Replacing residues in a minibinder against a bacterial tyrosine phosphatase

The target is a protein-tyrosine-phosphatase from Lactobacillaceae, and the sequence used here may be only one domain of it.

Target sequence: MVDCKINPNAVRTKKISFLERNAQIIAEPQRLYKLVEDGGLAQVTATSLVGTFGDQVQRTAKEFVKCGLVQVVASDAHTLKNRGFAMTKAYEVLNEMNSKYPERFATNARDLLNGEQIDTGEIVMPRKQRKH

The binder is a minibinder of 94 residues.

Starting design: SLEAFQRALREVVEEVIDLGLNIELIEPDPKDPSRKVRVNVSRKPVVDKNGNPMLEVTLTSGDLTKIVTATKKELLAASDKIADSFAARVEAAQ

Folding the sequences together gives this model.
């Protein structure tokens, strides 16, 4: 009996980015659900979570967090100074959403760096976020 | 195996061309399953010399780089060939 987890015996084989700023993914977020269901590992950018790219992008990023579709936070800052600030703020946003998220995402990041498998847990079909 | 690696890369290349996501494929080395090989695939909009919209698809693995610029339709039609040829280059470099 094999557990119905996505790729239970394989290392996560795809690391996916540019999710929450991608117009097609915003319009059809079920496309991300399928990628993660098929064994993808997705990252959300810190700047998206803190609202730098606007409210729709932030709501999309938060929806993906809530649905279990993103497992790590990544920096997309082009300078080292902005990179640390954005990550700190992103973890504050995660904590506000759920007090267990900061530790979960930090553990996922450590496991990814060590080449260990990340358990996505249960994933949920995301809702499209309105522009407003 | 090379065939398994090629199949995995085909899926990633098609997904990147279709959706415009950045994907890093991580697979066992086709020559040494105890090692991992990484292929990064991304898409960027560009224009040709006449101002026509095109896509620039970039595949990288270690020091190897392949860049293909064409319309989305042309890239999707060639996606298997793009993936298979790059995967063979990656295997040969191992």
């Amino acid at each position: 009996m094999v557990d119905c987890k996505i790729n239970p015996n394989a290392v996560r084989t795809k690391k996916i980015s540019f999710l929450e700023r991608n117009a097609q993914i915003i319009a059809e977020p079920q496309r991300l659900y399928k990628l993660v269901e098929d064994g993808g590992l997705a990252q959300v950018t810190a700047t998206s979570l803190v609202g730098t790219f606007g409210d729709q992008v932030q709501r999309t990023a938060k929806e993906f967090v809530k649905c279990g579709l993103v497992q790590v936070v990544a920096s997309d800052a082009h300078t080292l100074k902005n990179r640390g600030f954005a990550m700190t703020k992103a973890y504050e946003v995660l904590n506000e959403m759920n007090s267990k998220y900061p530790e979960r995402f930090a553990t996922n990041a450590r496991d990814l760096l060590n080449g260990e498998q990340i358990d996505t847990g249960e994933i949920v079909m995301p809702r499209k976020q309105r522009k407003h | 195996s090379l065939e398994a690696f090629q199949r995995a890369l085909r899926e990633v290349v098609e997904e990147v061309i279709d959706l415009g996501l950045n994907i890093e494929l991580i697979e066992p080395d086709p020559k040494d399953p105890s090692r991992k090989v990484r292929v990064n695939v991304s898409r960027k909009p560009v224009v040709d010399k006449n101002g026509n919209p095109m896509l620039e698809v970039t595949l990288t693995s270690g020091d190897l780089t392949k860049i293909v610029t064409a319309t989305k339709k042309e890239l999707l039609a060639a996606s298997d060939k793009i993936a298979d040829s790059f995967a063979a280059r990656v295997e040969a470099a191992q």

The binder approaches the target with the end of its first helix, a short loop and the strand that follows. That strand lies along target residues T13 to S17. Binder N22, E24 and I26 form backbone-to-backbone hydrogen bonds with target S17, K15 and T13 respectively, and the E24 side chain also forms a salt bridge with K15. On the helix, binder E11 and E15 pair with target K14, and D18 pairs with target R31. Between helix and strand, binder L19 and L21 cover a largely nonpolar patch that includes target I16, L19 and I25. The site therefore combines positive charge with greasy surface.

Everything described here is computed, not measured: a structure prediction model, rather than a laboratory assay, supplies both the poses and the verdicts. Whether any of these designs really binds is unknown. Each mutant below is compared with the parent, the best design so far.

The first mutant carries two replacements on the helix, V12W and E15Q. In the parent, V12 packs against target K14, while E15 forms a salt bridge with K14 and rests on L35. The mutant is computed to be unfavorable, and the parent stays. Neither new side chain is placed reliably, so the new contacts cannot be read. One likely factor is that Q15 is neutral and cannot keep the salt bridge, though the pair is not separated.

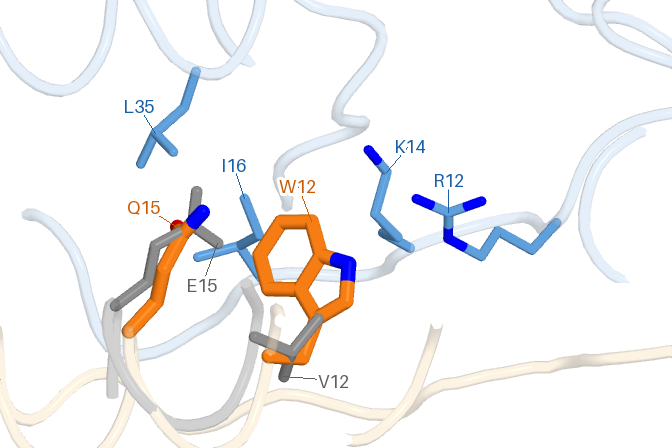
V12W and E15Q, with the old side chains in gray, the new ones in orange and target residues R12, K14, I16 and L35 in blue. These views use one predicted model apiece and draw its polar contacts as dashes; the text counts only contacts that most of the models share.

The next mutant combines E11H and V12R. E11 forms a salt bridge with target K14 but also sits near D38, which has the same charge; V12 packs on K14. Together the replacements are computed to be unfavorable, and the parent is kept. The model is unsure where either new residue goes. R12 probably contributes to the loss by bringing positive charge towards the positive K14.

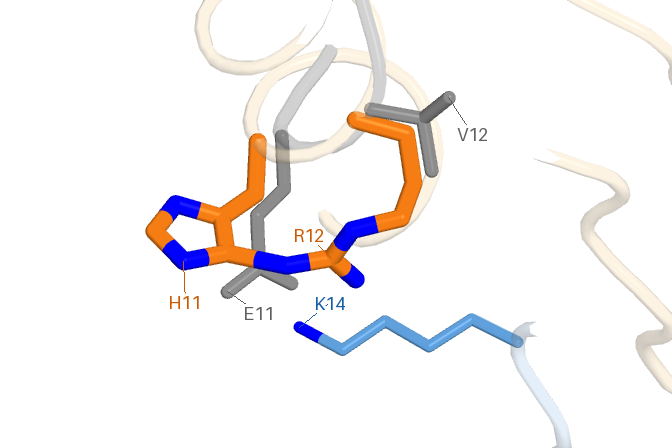
E11H and V12R beside target K14.

L19I and I23G are then made together. L19, at the end of the helix, makes a backbone hydrogen bond to target N22 and packs on Q24 and R31; I23, on the strand, packs on K14. This mutant too is computed to be unfavorable, so the parent is unchanged. The new arrangement is uncertain at both positions. G23 has no side chain to cover K14, which may explain part of the result, but the share due to I19 is unknown.

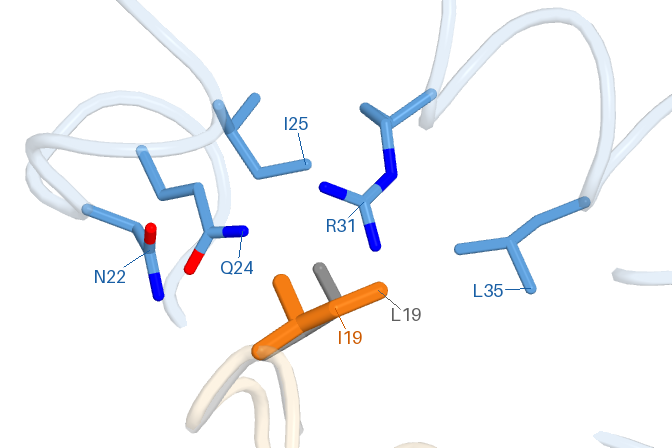
L19I laid onto the parent's pose, near target residues N22, Q24, I25, R31 and L35.

Another mutant has three replacements: E15K, N22E and E24V. E15 pairs with target K14 and touches L35, N22 bonds through its backbone to S17, and E24 holds K15 by both backbone and side chain. The combination is computed to be unfavorable and is set aside. No trustworthy position emerges for the new residues. The likely problem is charge, since K15 of the binder would repel target K14 and V24 cannot pair with target K15.

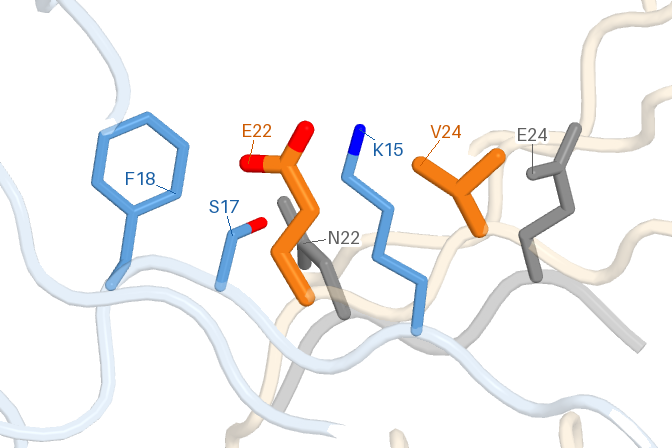
N22E and E24V, with target residues K15, S17 and F18.

E11D is tested alone. It keeps the negative charge but shortens the side chain that pairs with target K14 and lies near D38. The replacement is computed to be neutral, about level with the parent, which is retained. D11 makes only slight contact with K14, so the salt bridge is gone from the model. Its loss may be offset by easing the repulsion from D38, but the contacts do not settle this.

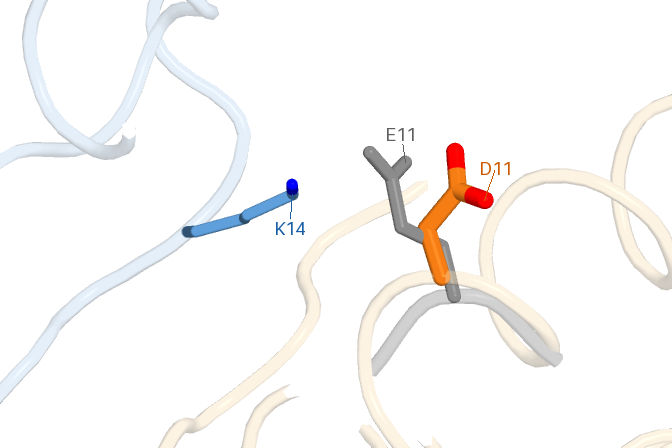
E11D beside target K14.

On the strand, E24V is paired with L25Y. E24 makes its backbone bond and salt bridge with target K15, and L25 packs on T13. The mutant is computed to be unfavorable, leaving the parent in place. Neither new side chain has a dependable pose. V24 has no charge with which to answer K15, which is a plausible cause, although Y25 may also contribute.

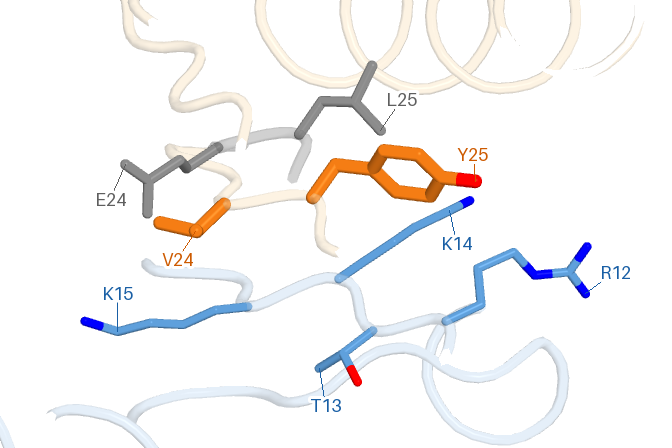
E24V and L25Y, with target residues R12, T13, K14 and K15.

L21M, L25N and E27D come next as a set. L21 fills the nonpolar patch formed by target I16, L19 and I25, and also touches N22; L25 and E27 both pack on T13. As a group they are computed to be unfavorable, and the parent holds. Their new contacts remain unclear. Polar N25 is a poorer match than leucine for packing, which may matter, but nothing here separates the three effects.

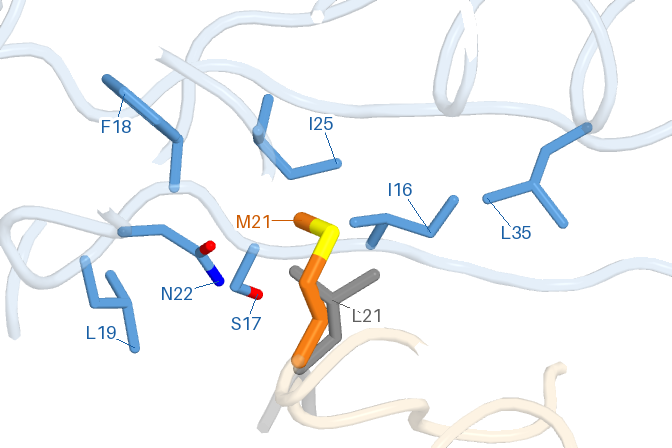
L21M, with target residues I16, S17, F18, L19, N22, I25 and L35.

The following mutant joins E15A, D18L and L25R. E15 forms a salt bridge with target K14 and packs on L35, D18 forms one with R31, and L25 packs on T13. The outcome is computed to be unfavorable, so none of the three is carried forward. The model does not settle on a pose for them. The set removes two negative charges and adds a positive one near a positively charged surface, a likely reason for the loss.

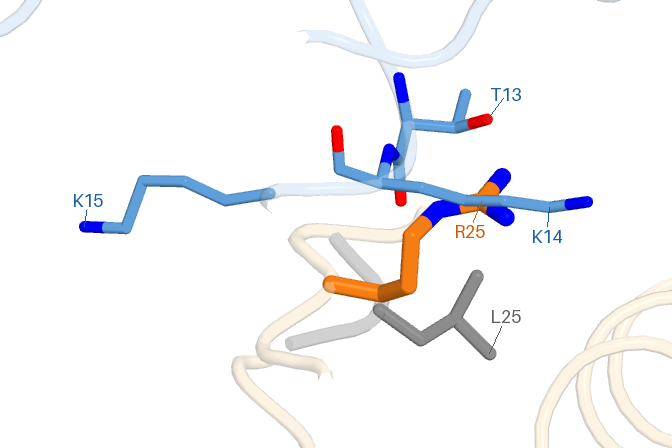
L25R laid onto the parent's pose, with target residues T13, K14 and K15.

A4N and E27Y are made together. A4 lies on the helix without steady contact with the target, while E27, at the end of the strand's contact region, packs on target T13. The mutant is computed to be strongly favorable and becomes the new parent. Y27 now packs on target R12, E11 gains a salt bridge with R12, and G20 gains a backbone hydrogen bond to N22; L19 loses its contact with Q24. The broad aromatic ring of Y27 probably helps by covering R12. N4 still touches nothing steadily, but its contribution is not isolated.

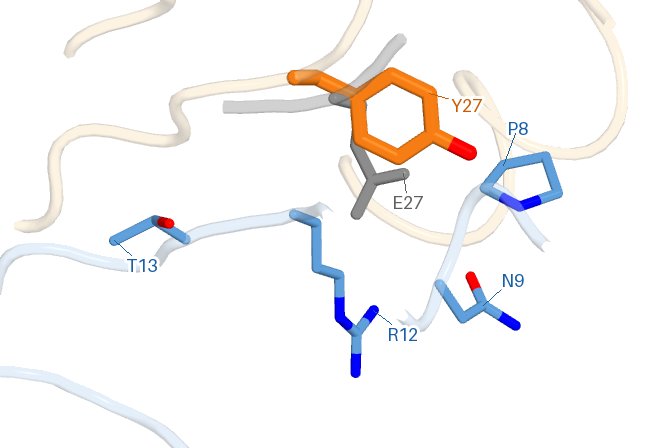
E27Y, with target residues P8, N9, R12 and T13.

Next, L21I is tried alone in the loop, where L21 packs on target I16, L19 and I25. The replacement is computed to be favorable, and I21 enters the parent. It keeps its contacts with I16 and I25 but not with L19, and the neighboring binder residue I23 loses its contact with I16. The two side chains are equally nonpolar and differ only in shape. The listed contacts do not explain the gain.

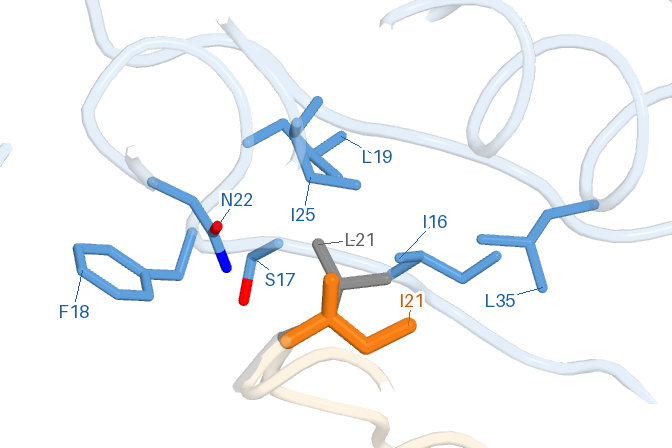
L21I, with target residues I16, S17, F18, L19, N22, I25 and L35.

D18Y and E24V then replace two acids at once: D18, paired with target R31, and E24, bound to K15 through backbone and side chain. The result is computed to be strongly unfavorable, and the parent remains. Both new side chains are left without a confident placement. The simplest inference is that losing two negative charges opposite positive target residues is costly, with the two shares unknown.

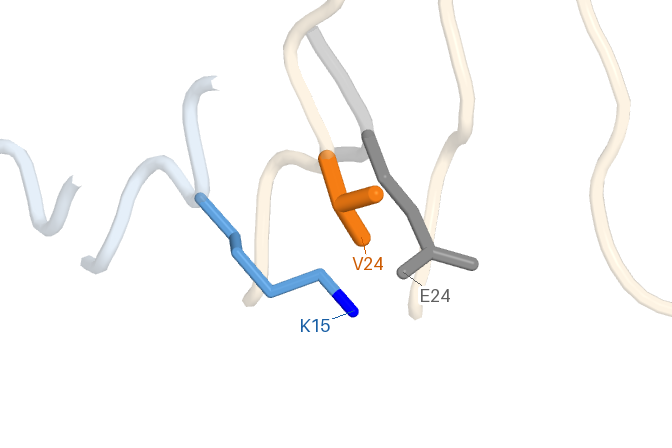
E24V beside target K15.

A single replacement, L19D, puts an acid where L19 packs on target R31 and makes a backbone hydrogen bond to N22. It is computed to be strongly unfavorable, and the parent keeps its leucine. The pose of D19 is not reliable. Although aspartate has the opposite charge to R31, it lacks leucine's nonpolar bulk, and that bulk appears to matter more here.

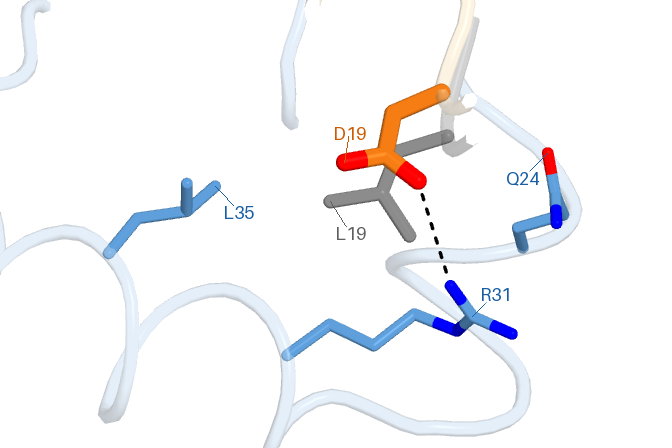
L19D, with target residues Q24, R31 and L35.

E11Q and E24P form the next pair. E11 forms a salt bridge with target K14, and E24 forms both a backbone bond and a salt bridge with K15. The mutant is computed to be strongly unfavorable; the parent does not change. Where the new residues settle is unclear. Neither glutamine nor proline carries a charge, so both salt bridges should be lost, which probably accounts for at least part of the drop.

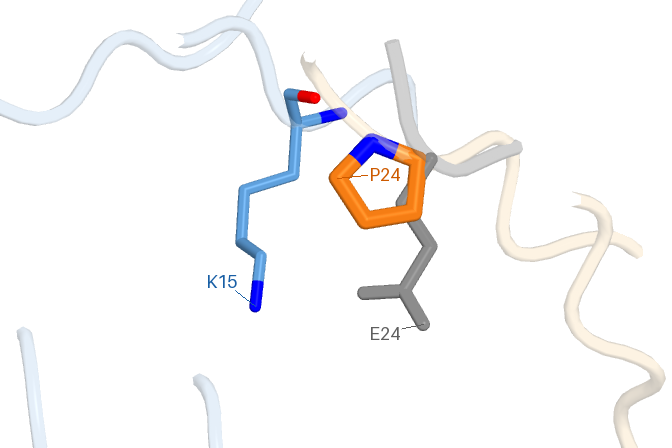
E24P laid onto the parent's pose, beside target K15.

E11D returns, now with N22V. E11 pairs with target K14; N22 bonds through its backbone to S17 and packs on F18. This mutant is computed to be strongly unfavorable and is not kept. V22 preserves both contacts of N22, I21 gains contact with target L19, and I23 gains contact with I16. D11, however, has no steady contact with the target. Its shorter side chain may be the weak point, but the pair does not prove it, especially as D11 alone was neutral in the earlier parent.

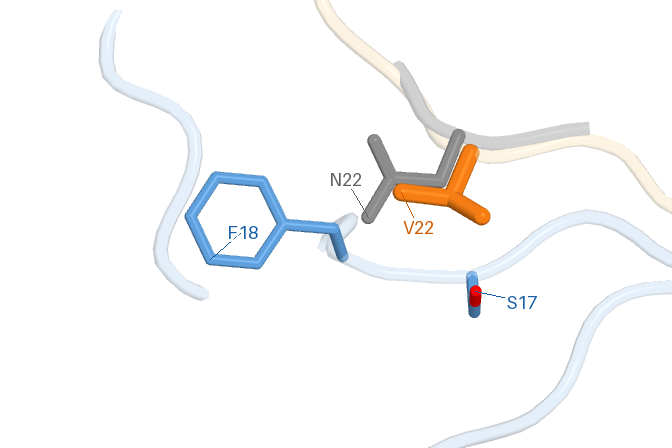
N22V, with target residues S17 and F18.

D18E, made alone, keeps the negative charge opposite target R31 and lengthens the side chain. It is computed to be neutral, so the parent stays as it is. E18 loses the salt bridge with R31 and only grazes Q24. The contacts do not explain why this loss costs so little; the retained charge may still suit the positive surroundings.

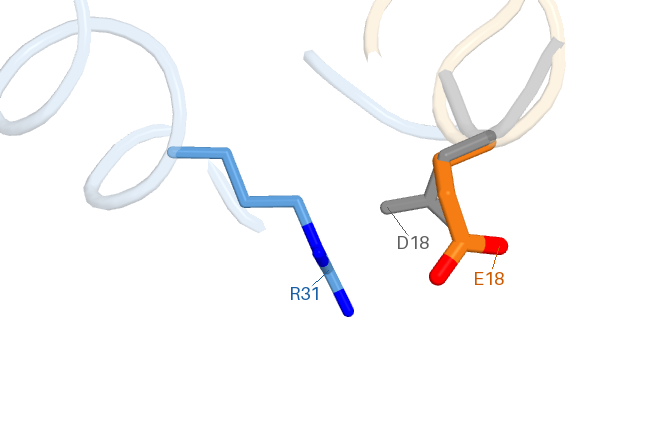
D18E beside target R31.

E3P, N22V and I26T are combined in the next mutant. E3 has no steady contact with the target, N22 bonds to S17 and packs on F18, and I26 bonds through its backbone to T13 and packs on it. The trio is computed to be favorable, and all three replacements join the parent. V22 keeps both contacts, T26 keeps the backbone bond but loses the packing, and I23 gains contact with I16. P3 still touches nothing steadily. The added nonpolar contact at I16 may help, but no single replacement can claim the gain.

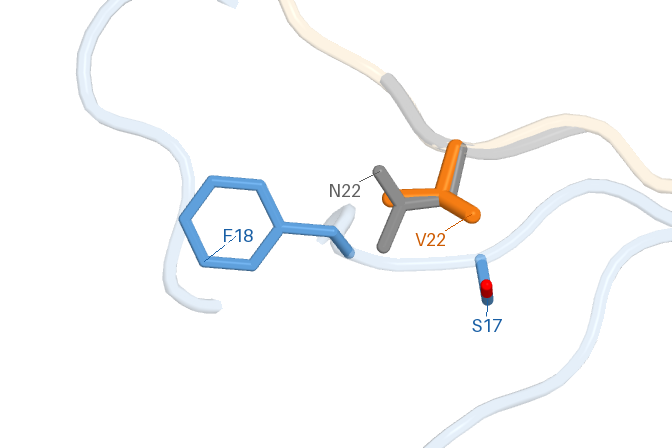
N22V, with target residues S17 and F18.

V12L is then joined by K72Y. V12 packs on target K14, and K72, on the second helix, makes only marginal contact with Q24. The pair is computed to be strongly unfavorable, and the parent is retained. Neither new residue is confidently placed. Leucine is larger than valine yet just as nonpolar, so the contacts offer no clear reason, and the two effects cannot be separated.

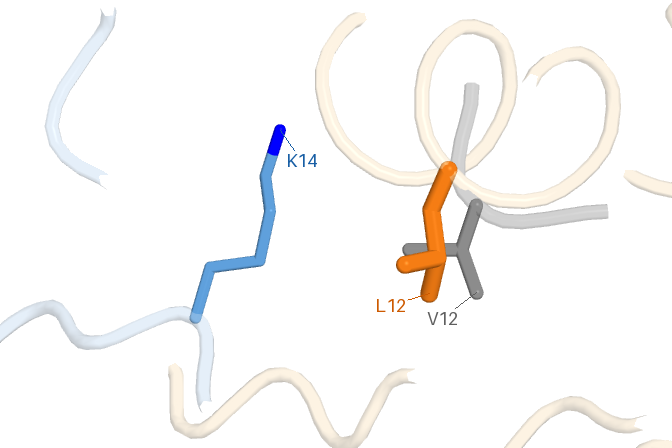
V12L beside target K14.

L19D is tested again, this time in the parent that carries P3, V22 and T26. L19 still makes its backbone bond to target N22 and packs on R31. The replacement is again computed to be strongly unfavorable, and L19 stays. D19 has no dependable pose here either. The repeat supports the earlier inference that this position needs nonpolar bulk rather than charge.

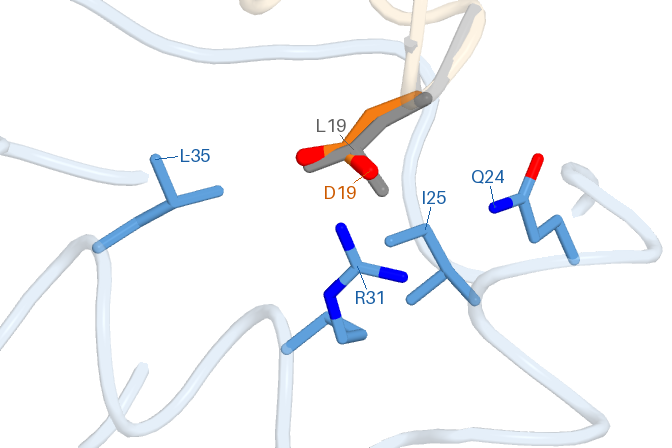
L19D laid onto the parent's pose, with target residues Q24, I25, R31 and L35.

E15L, L19A and I21E are made together. E15 pairs with target K14 and touches L35, L19 bonds to N22 and packs on R31, and I21 packs on I16, I25 and L35. The mutant is computed to be strongly unfavorable and leaves the parent intact. None of the new side chains is placed with confidence. E21 would bring charge to a nonpolar patch while L15 gives up a useful charge, so a polarity mismatch is likely, though the three shares are unknown.

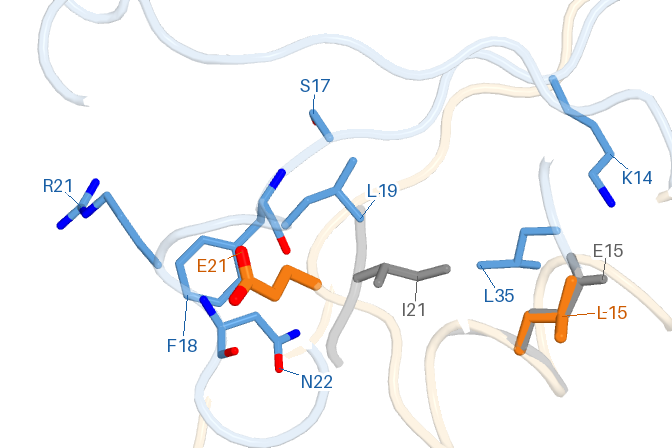
E15L and I21E laid onto the parent's pose, with target residues K14, S17, F18, L19, R21, N22 and L35.

The best design is therefore the parent carrying E3P, A4N, L21I, N22V, I26T and E27Y. It is computed to be strongly favorable relative to the starting design.

Final design: SLPNFQRALREVVEEVIDLGIVIELTYPDPKDPSRKVRVNVSRKPVVDKNGNPMLEVTLTSGDLTKIVTATKKELLAASDKIADSFAARVEAAQ

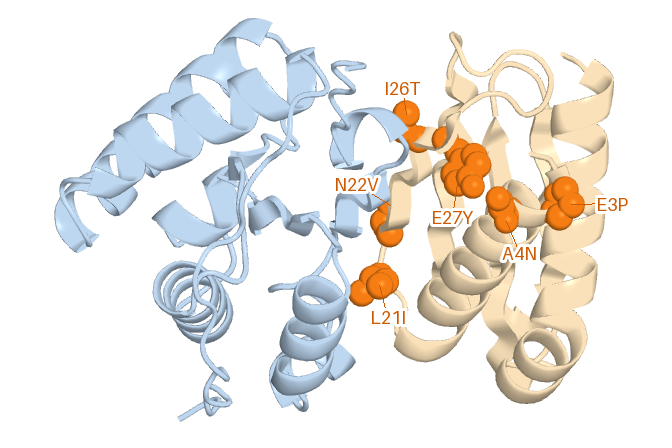
The whole final complex, with the target in pale blue, the binder in pale orange and the side chains that differ from the start as orange spheres.

For this target, the predictions favor a binder that sets acids against the positive residues and nonpolar side chains against the greasy patch. On the helix, E11 faces target R12 and K14, E15 faces K14, and D18 faces R31. Aspartate at 11 and glutamate at 18 are each neutral when tested alone, so the exact acid seems to matter less than the charge, although D11 also appears in a strongly unfavorable pair. Neutral or positive replacements at 11, 15 and 18 occur only in unfavorable mutants, always with companions.

L19 has the clearest support: aspartate there is strongly unfavorable alone, twice. At 21 isoleucine is favored over leucine, while glutamate appears only in a losing combination. V12 is best left as it is, since tryptophan, arginine and leucine all appear in unfavorable mutants, though never alone.

Along the strand, the backbone bonds at 22, 24 and 26 hold the binder against target S17, K15 and T13. E24 adds a salt bridge with K15, and every mutant that replaces it with valine or proline loses, again in company. Valine at 22 and threonine at 26 fit within the best design, without separate proof of benefit. At 27, a tyrosine over target R12 belongs to the largest single gain, shared with A4N. The predictions advise against placing positive charge opposite K14, charge in the nonpolar patch, or an uncharged side chain opposite K15.